User: The target is a YppE family protein from Peribacillus.

Target sequence: MTYKSLHETTIELLQYANECMNRYESVRNNLELKFDFYSDIKPFCDKVYHLAKEWEELSQNWIKKEQPRYTNMSGIIQTIDNLNNVAVSSFDRKTSYKRFIDHYQSVTFHLNKVANSTRV

Starting binder: SPEEFLIRALRYLEDNEREQKRILGPEYELFALHLKMLIDEARRKRRNGEKFTEEELRENFRRFQQ

Backbone model:
């Protein structure tokens, strides 16, 4: 059985996570960088949320059928929570660097694990 | 005043973080950031002799729900 949709969705979420990391670094390095809540922040965060909900459903089906070693729904839910937090926090320069990096690294670690497990 | 309302709303959200995170899910962080930004805008307007109006407050919350 192939899990191409789960793999592709995981790669898209990784791209968003990396976009968040790049934005956060830009926000820290350029104090004049400003974002509009309704044209920049909310649309991006909503996009991440909806893709993460799709990823959750695809992951649940995968875990139910394949029972992958080292991946469970608790880890999936934790990753989604962290990813949604990273998305919002990437726009806020007051976010602690250590906290942001720790969440980003946790998110990308788990996304890479799923992506590697579902590679066609 | 709109500014005072926004400050109280953010305080309530933060004081009740566990419950509000359970209710709002990922919207909690987004809503909190939105309140912070609106407070900053209201303070900026007050410094410039402008007023953040009740109509502006209602408009912002209406947009958030969409």
């Amino acid at each position: 059985m192939t899990y191409k949709s789960l793999h592709e969705t995981t790669i898209e979420l990784l791209q968003y996570a990396n976009e968040c990391m790049n934005r956060y670094e830009s926000v820290r390095n350029n104090l004049e960088l400003k974002f509009d809540f309704y044209s920049d922040i909310k649309p991006f965060c909503d996009k991440v949320y909806h893709l993460a909900k799709e990823w959750e459903e695809l992951s649940q089906n995968w875990i139910k059928k394949e029972q992958p070693r080292y991946t469970n729904m608790s880890g999936i839910i934790q990753t989604i929570d962290n990813l949604n937090n990273v998305a919002v926090s990437s726009f806020d320069r007051k976010t602690s660097y250590k906290r942001f990096i720790d969440h980003y690294q946790s998110v990308t670690f788990h996304l890479n694990k799923v992506a590697n497990s579902t590679r066609v | 005043s709109p500014e005072e309302f926004l400050i109280r709303a953010l305080r309530y959200l933060e004081d009740n973080e566990r419950e509000q995170k359970r209710i709002l899910g990922p919207e909690y962080e987004l809503f909190a950031l939105h309140l912070k930004m609106l407070i900053d805008e209201a303070r900026r307007k007050r410094r410039n002799g402008e007023k953040f109006t009740e109509e502006e407050l209602r408009e912002n919350f209406r947009r958030f729900q969409q």

Advisor: Every structure and effect discussed here is a prediction, and none rests on a binding measurement.

User: Is the pair of binder replacements E29->K and L33->M predicted to be deleterious to binding?

Advisor: No, it is predicted to be neutral. K29 gives up the glutamate's hydrogen bond to target N85 but lies against N85 and V88. M33 keeps target V88 and D92 while trading I41 for F91. The gains and losses may cancel, and the starting binder remains the working design.

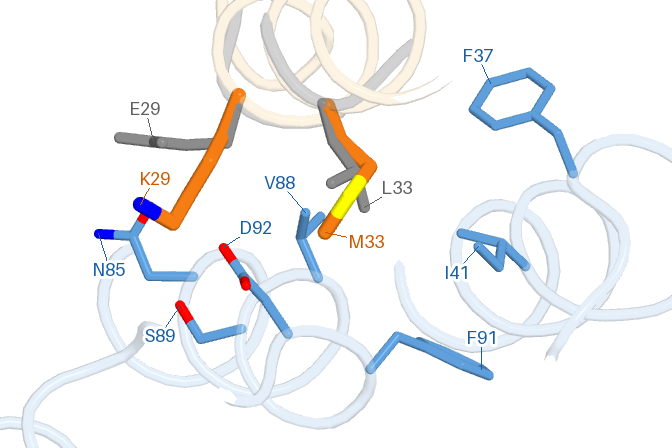
L33->M and E29->K near target I41, N85, V88 and F91, with old side chains gray, new ones orange and target residues blue. Here and below, any dashes link polar atoms that lie close in one sampled model; some don't hold up in repeat predictions, and the text doesn't count them.

User: Do H34->F, M37->F and N60->H together favour binding or disfavour it?

Advisor: They are predicted to favour it. In helix 4, H60 keeps the asparagine's backbone hydrogen bond with target Y38 and adds a second hydrogen bond and packing there. In helix 3, both new phenylalanines rest on target F37, although position 34 lets go of Y38 and position 37 of I41. Binder F64 also loses its backbone hydrogen bond with Y38. Rings plausibly suit this aromatic patch, but no single replacement can take the credit. All three enter the working design.

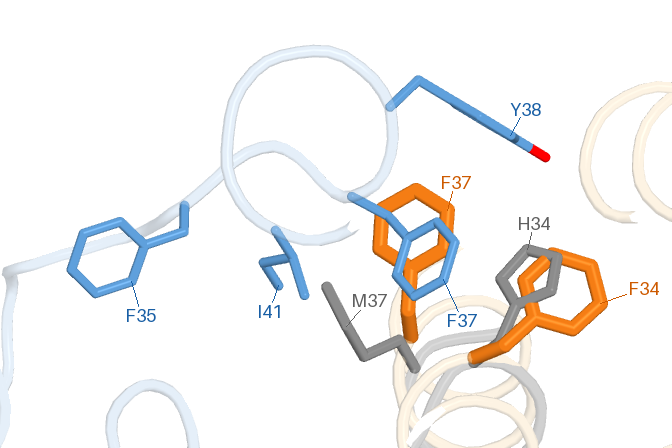
M37->F and H34->F beside target F37, Y38 and I41.

User: Is the candidate with L30->I and F37->R expected to be a poorer binder than the working design?

Advisor: Yes, it is expected to be poorer. I30 touches target F37, C45 and V88, as leucine does. R37 leaves the target's F37 ring to lie on I41 and hydrogen-bond to the backbone of F35, while binder F64 gains target K42. Swapping ring contact for a charge beside nonpolar residues may be the cost, though isoleucine's different shape could also matter. Neither is kept.

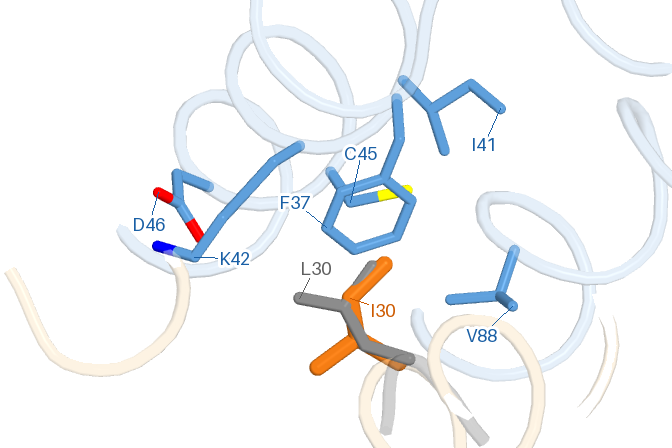
L30->I among target F37, C45 and V88.

User: Does the candidate with L33->W and R63->Y lose affinity in the predictions?

Advisor: Yes, it is predicted to lose a great deal. W33 reaches target F37 and F91 but leaves V88, and binder K36 loses its salt bridge with target D92. Y63 sits against target Y38, as arginine does. The bulky tryptophan may fit badly, but either replacement could be responsible, and both are dropped.

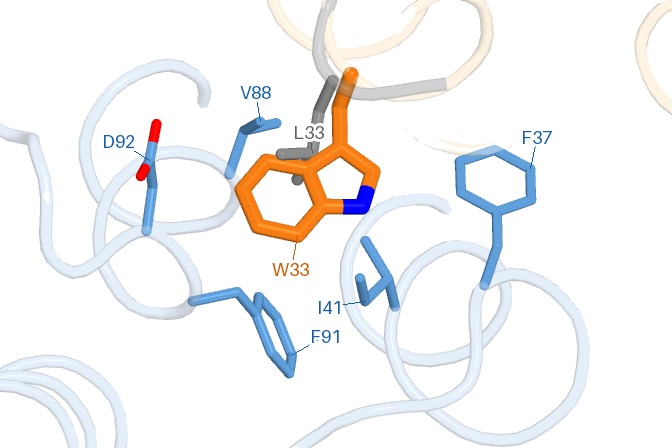
L33->W beside target F37, I41, V88, F91 and D92.

User: Classify the candidate with L30->Q, L33->Y and F34->L as affinity-enhancing, affinity-reducing or neutral.

Advisor: Strongly affinity-reducing, by prediction. The binder cannot be placed on the target with confidence, so the new contacts are unknown. The original three residues cover target F37, I41, C45 and V88, and adding polar groups while reshaping this nonpolar cluster probably spoils the fit. The working design stands.

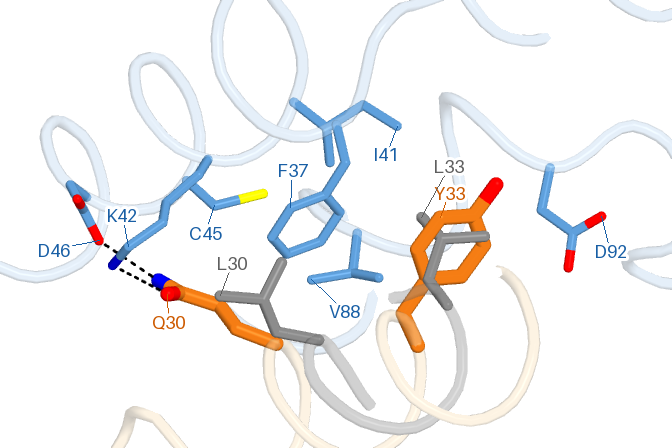
L30->Q and L33->Y with target F37, I41, C45 and V88.

User: Is R63->F alone predicted to be deleterious?

Advisor: Yes, severely so. Both arginine and phenylalanine lie against target Y38, so the contacts do not explain the drop. Arginine's charge or flexibility may matter in this part of helix 4, which would also mean that R63->Y could have contributed to the earlier loss. R63 stays.

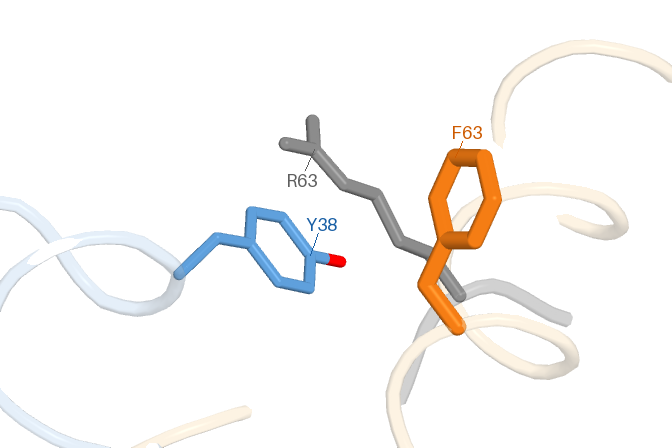
R63->F next to target Y38.

User: Does E27->H favour binding or disfavour it?

Advisor: The prediction is that it favours binding. E27, early in helix 3, has no lasting target contact in the working design, whereas histidine settles against target Y49. The gain plausibly comes from this ring contact, and perhaps from removing a negative charge that lies near target D46 in the starting complex. H27 is carried forward.

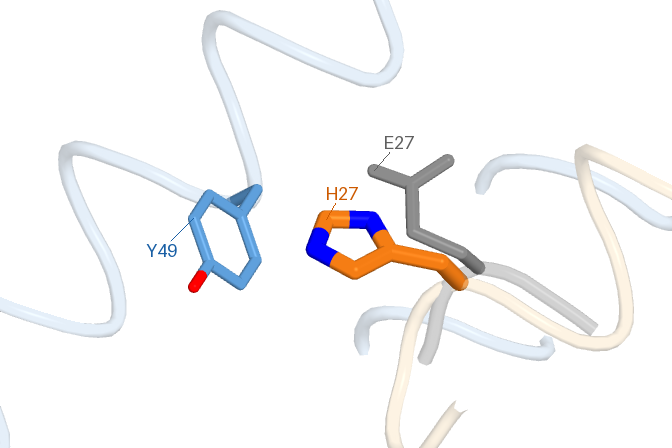
E27->H next to target Y49.

User: Is the K21->R candidate modelled as a poorer binder than the working design?

Advisor: No, as an equivalent one. The replacement preserves the positive charge in helix 2, and neither side chain holds a contact with the target. K21 remains.

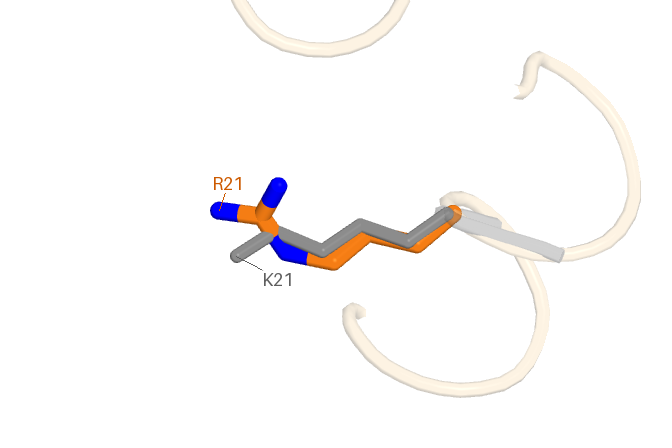
K21->R, with no target residue close enough to be drawn.

User: Does the candidate with E29->A and L33->M lose predicted affinity?

Advisor: No, it gains predicted affinity. A29 gives up the hydrogen bond and packing with target N85 but still touches V88. M33 keeps the leucine's contacts with target I41, V88 and D92 and adds F37, while binder L30 picks up target K42. A small residue beside a flexible one may let helix 3 sit more snugly. L33->M is neutral when paired with K29 in the starting binder, so its value may depend on its surroundings, or alanine may supply the gain. Both join the working design.

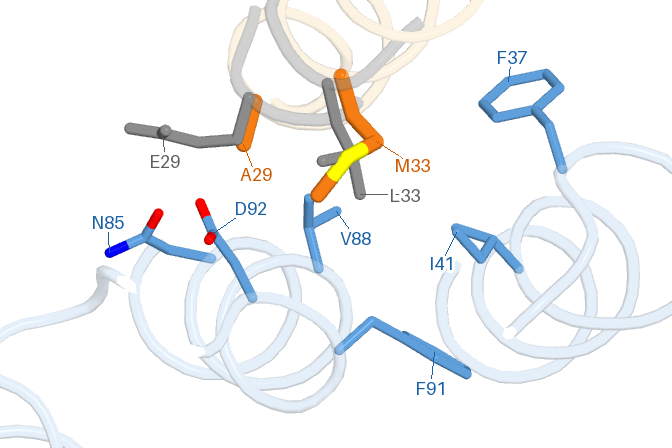
L33->M and E29->A near target F37, I41, N85 and V88.

User: How would you classify L35->V: enhancing, reducing or neutral?

Advisor: Its predicted effect on affinity is neutral. Although position 35 is in helix 3, neither leucine nor the smaller valine engages the target consistently. L35 stays.

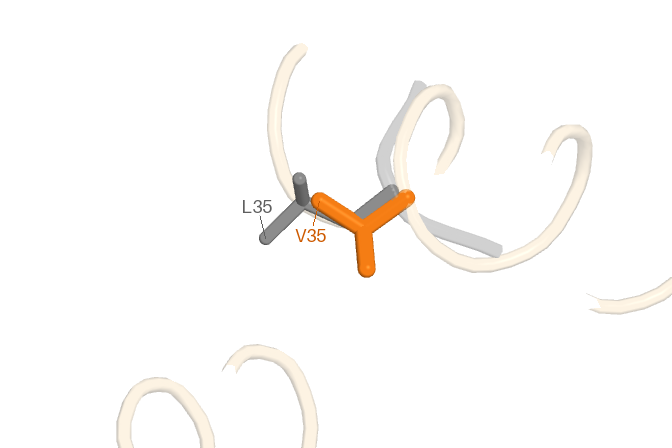
L35->V, with no target residue within drawing range.

User: Is the combination of K21->R, K36->Q and R44->E expected to be deleterious?

Advisor: No, it is expected to be neutral. R21 now forms a hydrogen bond to target N85, Q36 loses the lysine's faint contact with target D92, and position 44 stays clear of the target with either charge. These peripheral changes seem to count for little in sum, and none is adopted.

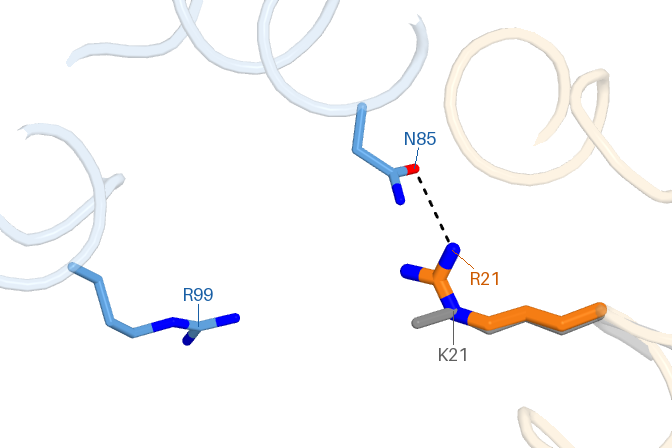
K21->R near target N85 and R99.

User: Do K21->E, P26->S and M33->L favour binding or disfavour it?

Advisor: They are predicted to disfavour it strongly. P26, in the loop before helix 3, rests on target Y49 and N84, whereas serine only grazes Y49. L33 keeps target I41 and V88 but loses the methionine's reach to F37 and D92. Position 21 has no lasting contact either way. Thinner packing at two sites, perhaps with a looser loop, is a likely cause. The working design is unchanged.

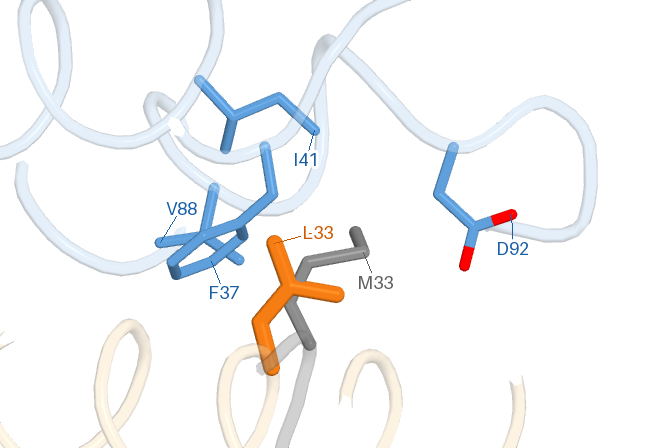
M33->L beside target F37, I41, V88 and D92.

User: Is the candidate with L30->I, F37->M and H60->M predicted to be a poorer binder than the working design?

Advisor: Yes, a far poorer one. I30 loses target K42, and binder F64 loses its backbone hydrogen bond with that residue. M37 keeps target F37 but exchanges Y38 for I41. M60 retains only the backbone hydrogen bond with Y38, without the histidine's second bond or packing. The weakened hold on Y38 and K42 probably explains the result, and all three are set aside.

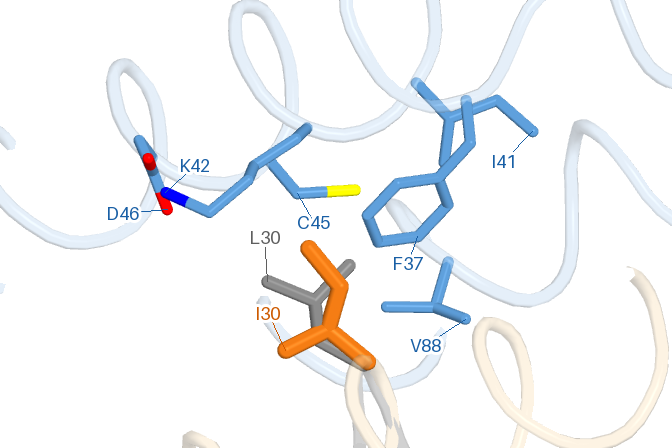
L30->I among target F37, K42, C45 and V88.

User: Does the candidate with E17->A, L30->F and M33->E lose affinity?

Advisor: Yes, the computed loss is large. E33 gives up target F37 and I41 and brings a negative charge close to target D92, where repulsion is likely. F30 loses target V88, and binder F64 no longer packs against target K42. Position 17 in helix 2 is off the interface before and after, so the helix 3 replacements are the likelier causes. None is kept.

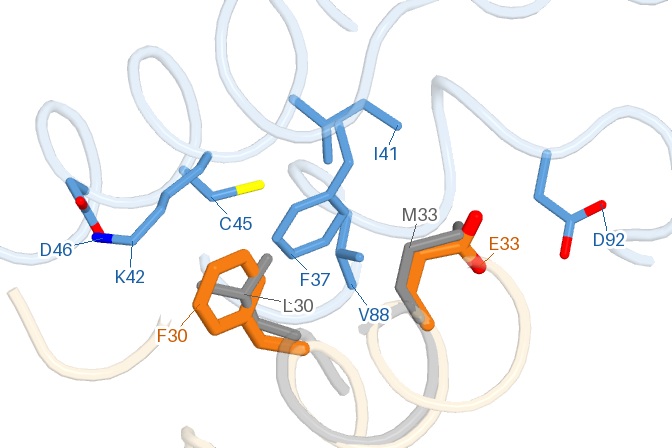
L30->F and M33->E near target F37, I41, V88 and D92.

User: Classify the candidate with K21->R, A29->L and L30->F by its expected effect on affinity.

Advisor: It is expected to be sharply affinity-reducing. R21 just brushes target N85, L29 adds N85 to the alanine's V88 contact, and F30 meets the same target residues as leucine. The only contact lost is binder F64 packing on target K42, as in the other F30 candidate. Since K21->R is neutral alone, the extra bulk at 29 and 30 may be shifting the binder. The working design stands.

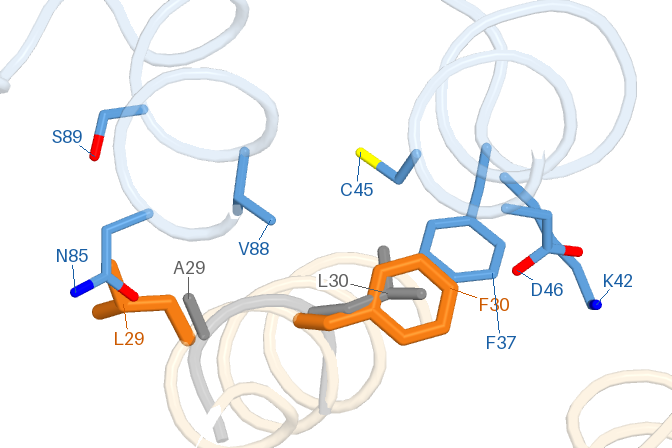
L30->F and A29->L near target F37, K42, N85 and V88.

User: Are F34->L and R63->P together predicted to be deleterious?

Advisor: Yes, highly deleterious. L34 keeps target F37 and adds Y38, and binder F37 gains target D36, but P63 loses the arginine's contact with Y38. Binder F64 also comes away from target K42, and binder P26 from target N84. Proline lacks the backbone NH that a helix needs and may distort helix 4, although L34 could share the blame. Both are discarded.

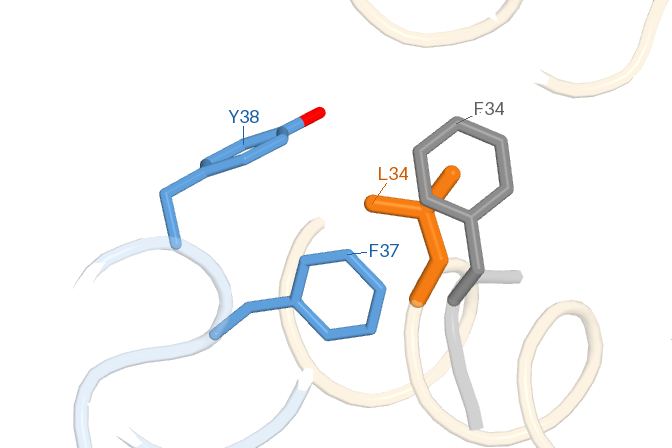
F34->L beside target F37 and Y38.

User: Does R63->W favour binding or disfavour it?

Advisor: It is predicted to disfavour binding. Tryptophan lies against target Y38 just as arginine does, so the contacts offer no explanation. As with phenylalanine, a ring seems unable to replace what arginine provides. R63 is retained.

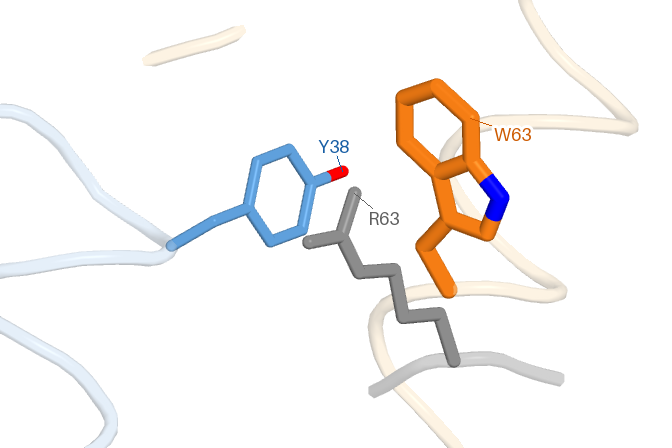
R63->W next to target Y38.

User: Which design is best overall?

Advisor: The working design with E27->H, E29->A, L33->M, H34->F, M37->F and N60->H. It is predicted to bind far better than the starting binder, and its interface is modelled with confidence.

Final sequence: SPEEFLIRALRYLEDNEREQKRILGPHYALFAMFLKFLIDEARRKRRNGEKFTEEELREHFRRFQQ

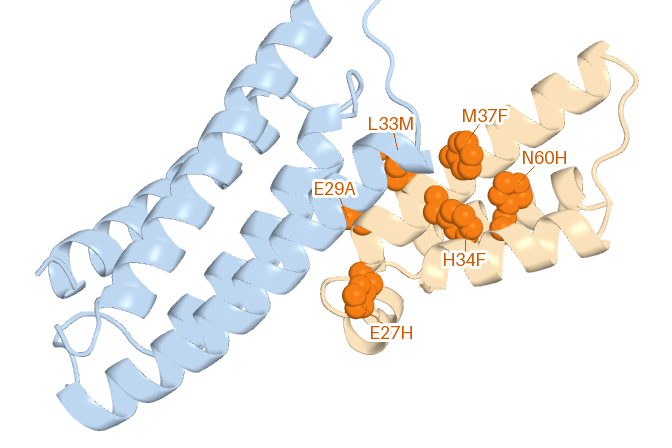
The whole final complex, with the target pale blue, the binder pale orange and side chains that differ from the start as orange spheres.

User: What does this target want from a binder?

Advisor: The predictions favour nonpolar side chains from helix 3 over target F37, I41, C45 and V88: leucine at binder position 30, flexible methionine at 33 and phenylalanines at 34 and 37, with a small alanine at 29. From helix 4, they favour H60 to hydrogen-bond with target Y38, R63 to lie against it and F64 to meet target F37 and K42. Binder P26 and H27 cover target Y49. Binder positions 21, 35, 36 and 44 tolerate the replacements in the neutral candidates.

The predictions argue against phenylalanine, tryptophan or proline at 63. Candidates also fare worse when they replace L30, remove P26, put arginine at 37, or give position 33 a large ring or a negative charge near target D92. Most of these preferences come from combined replacements, so the best-supported single choices are histidine at 27 and arginine at 63.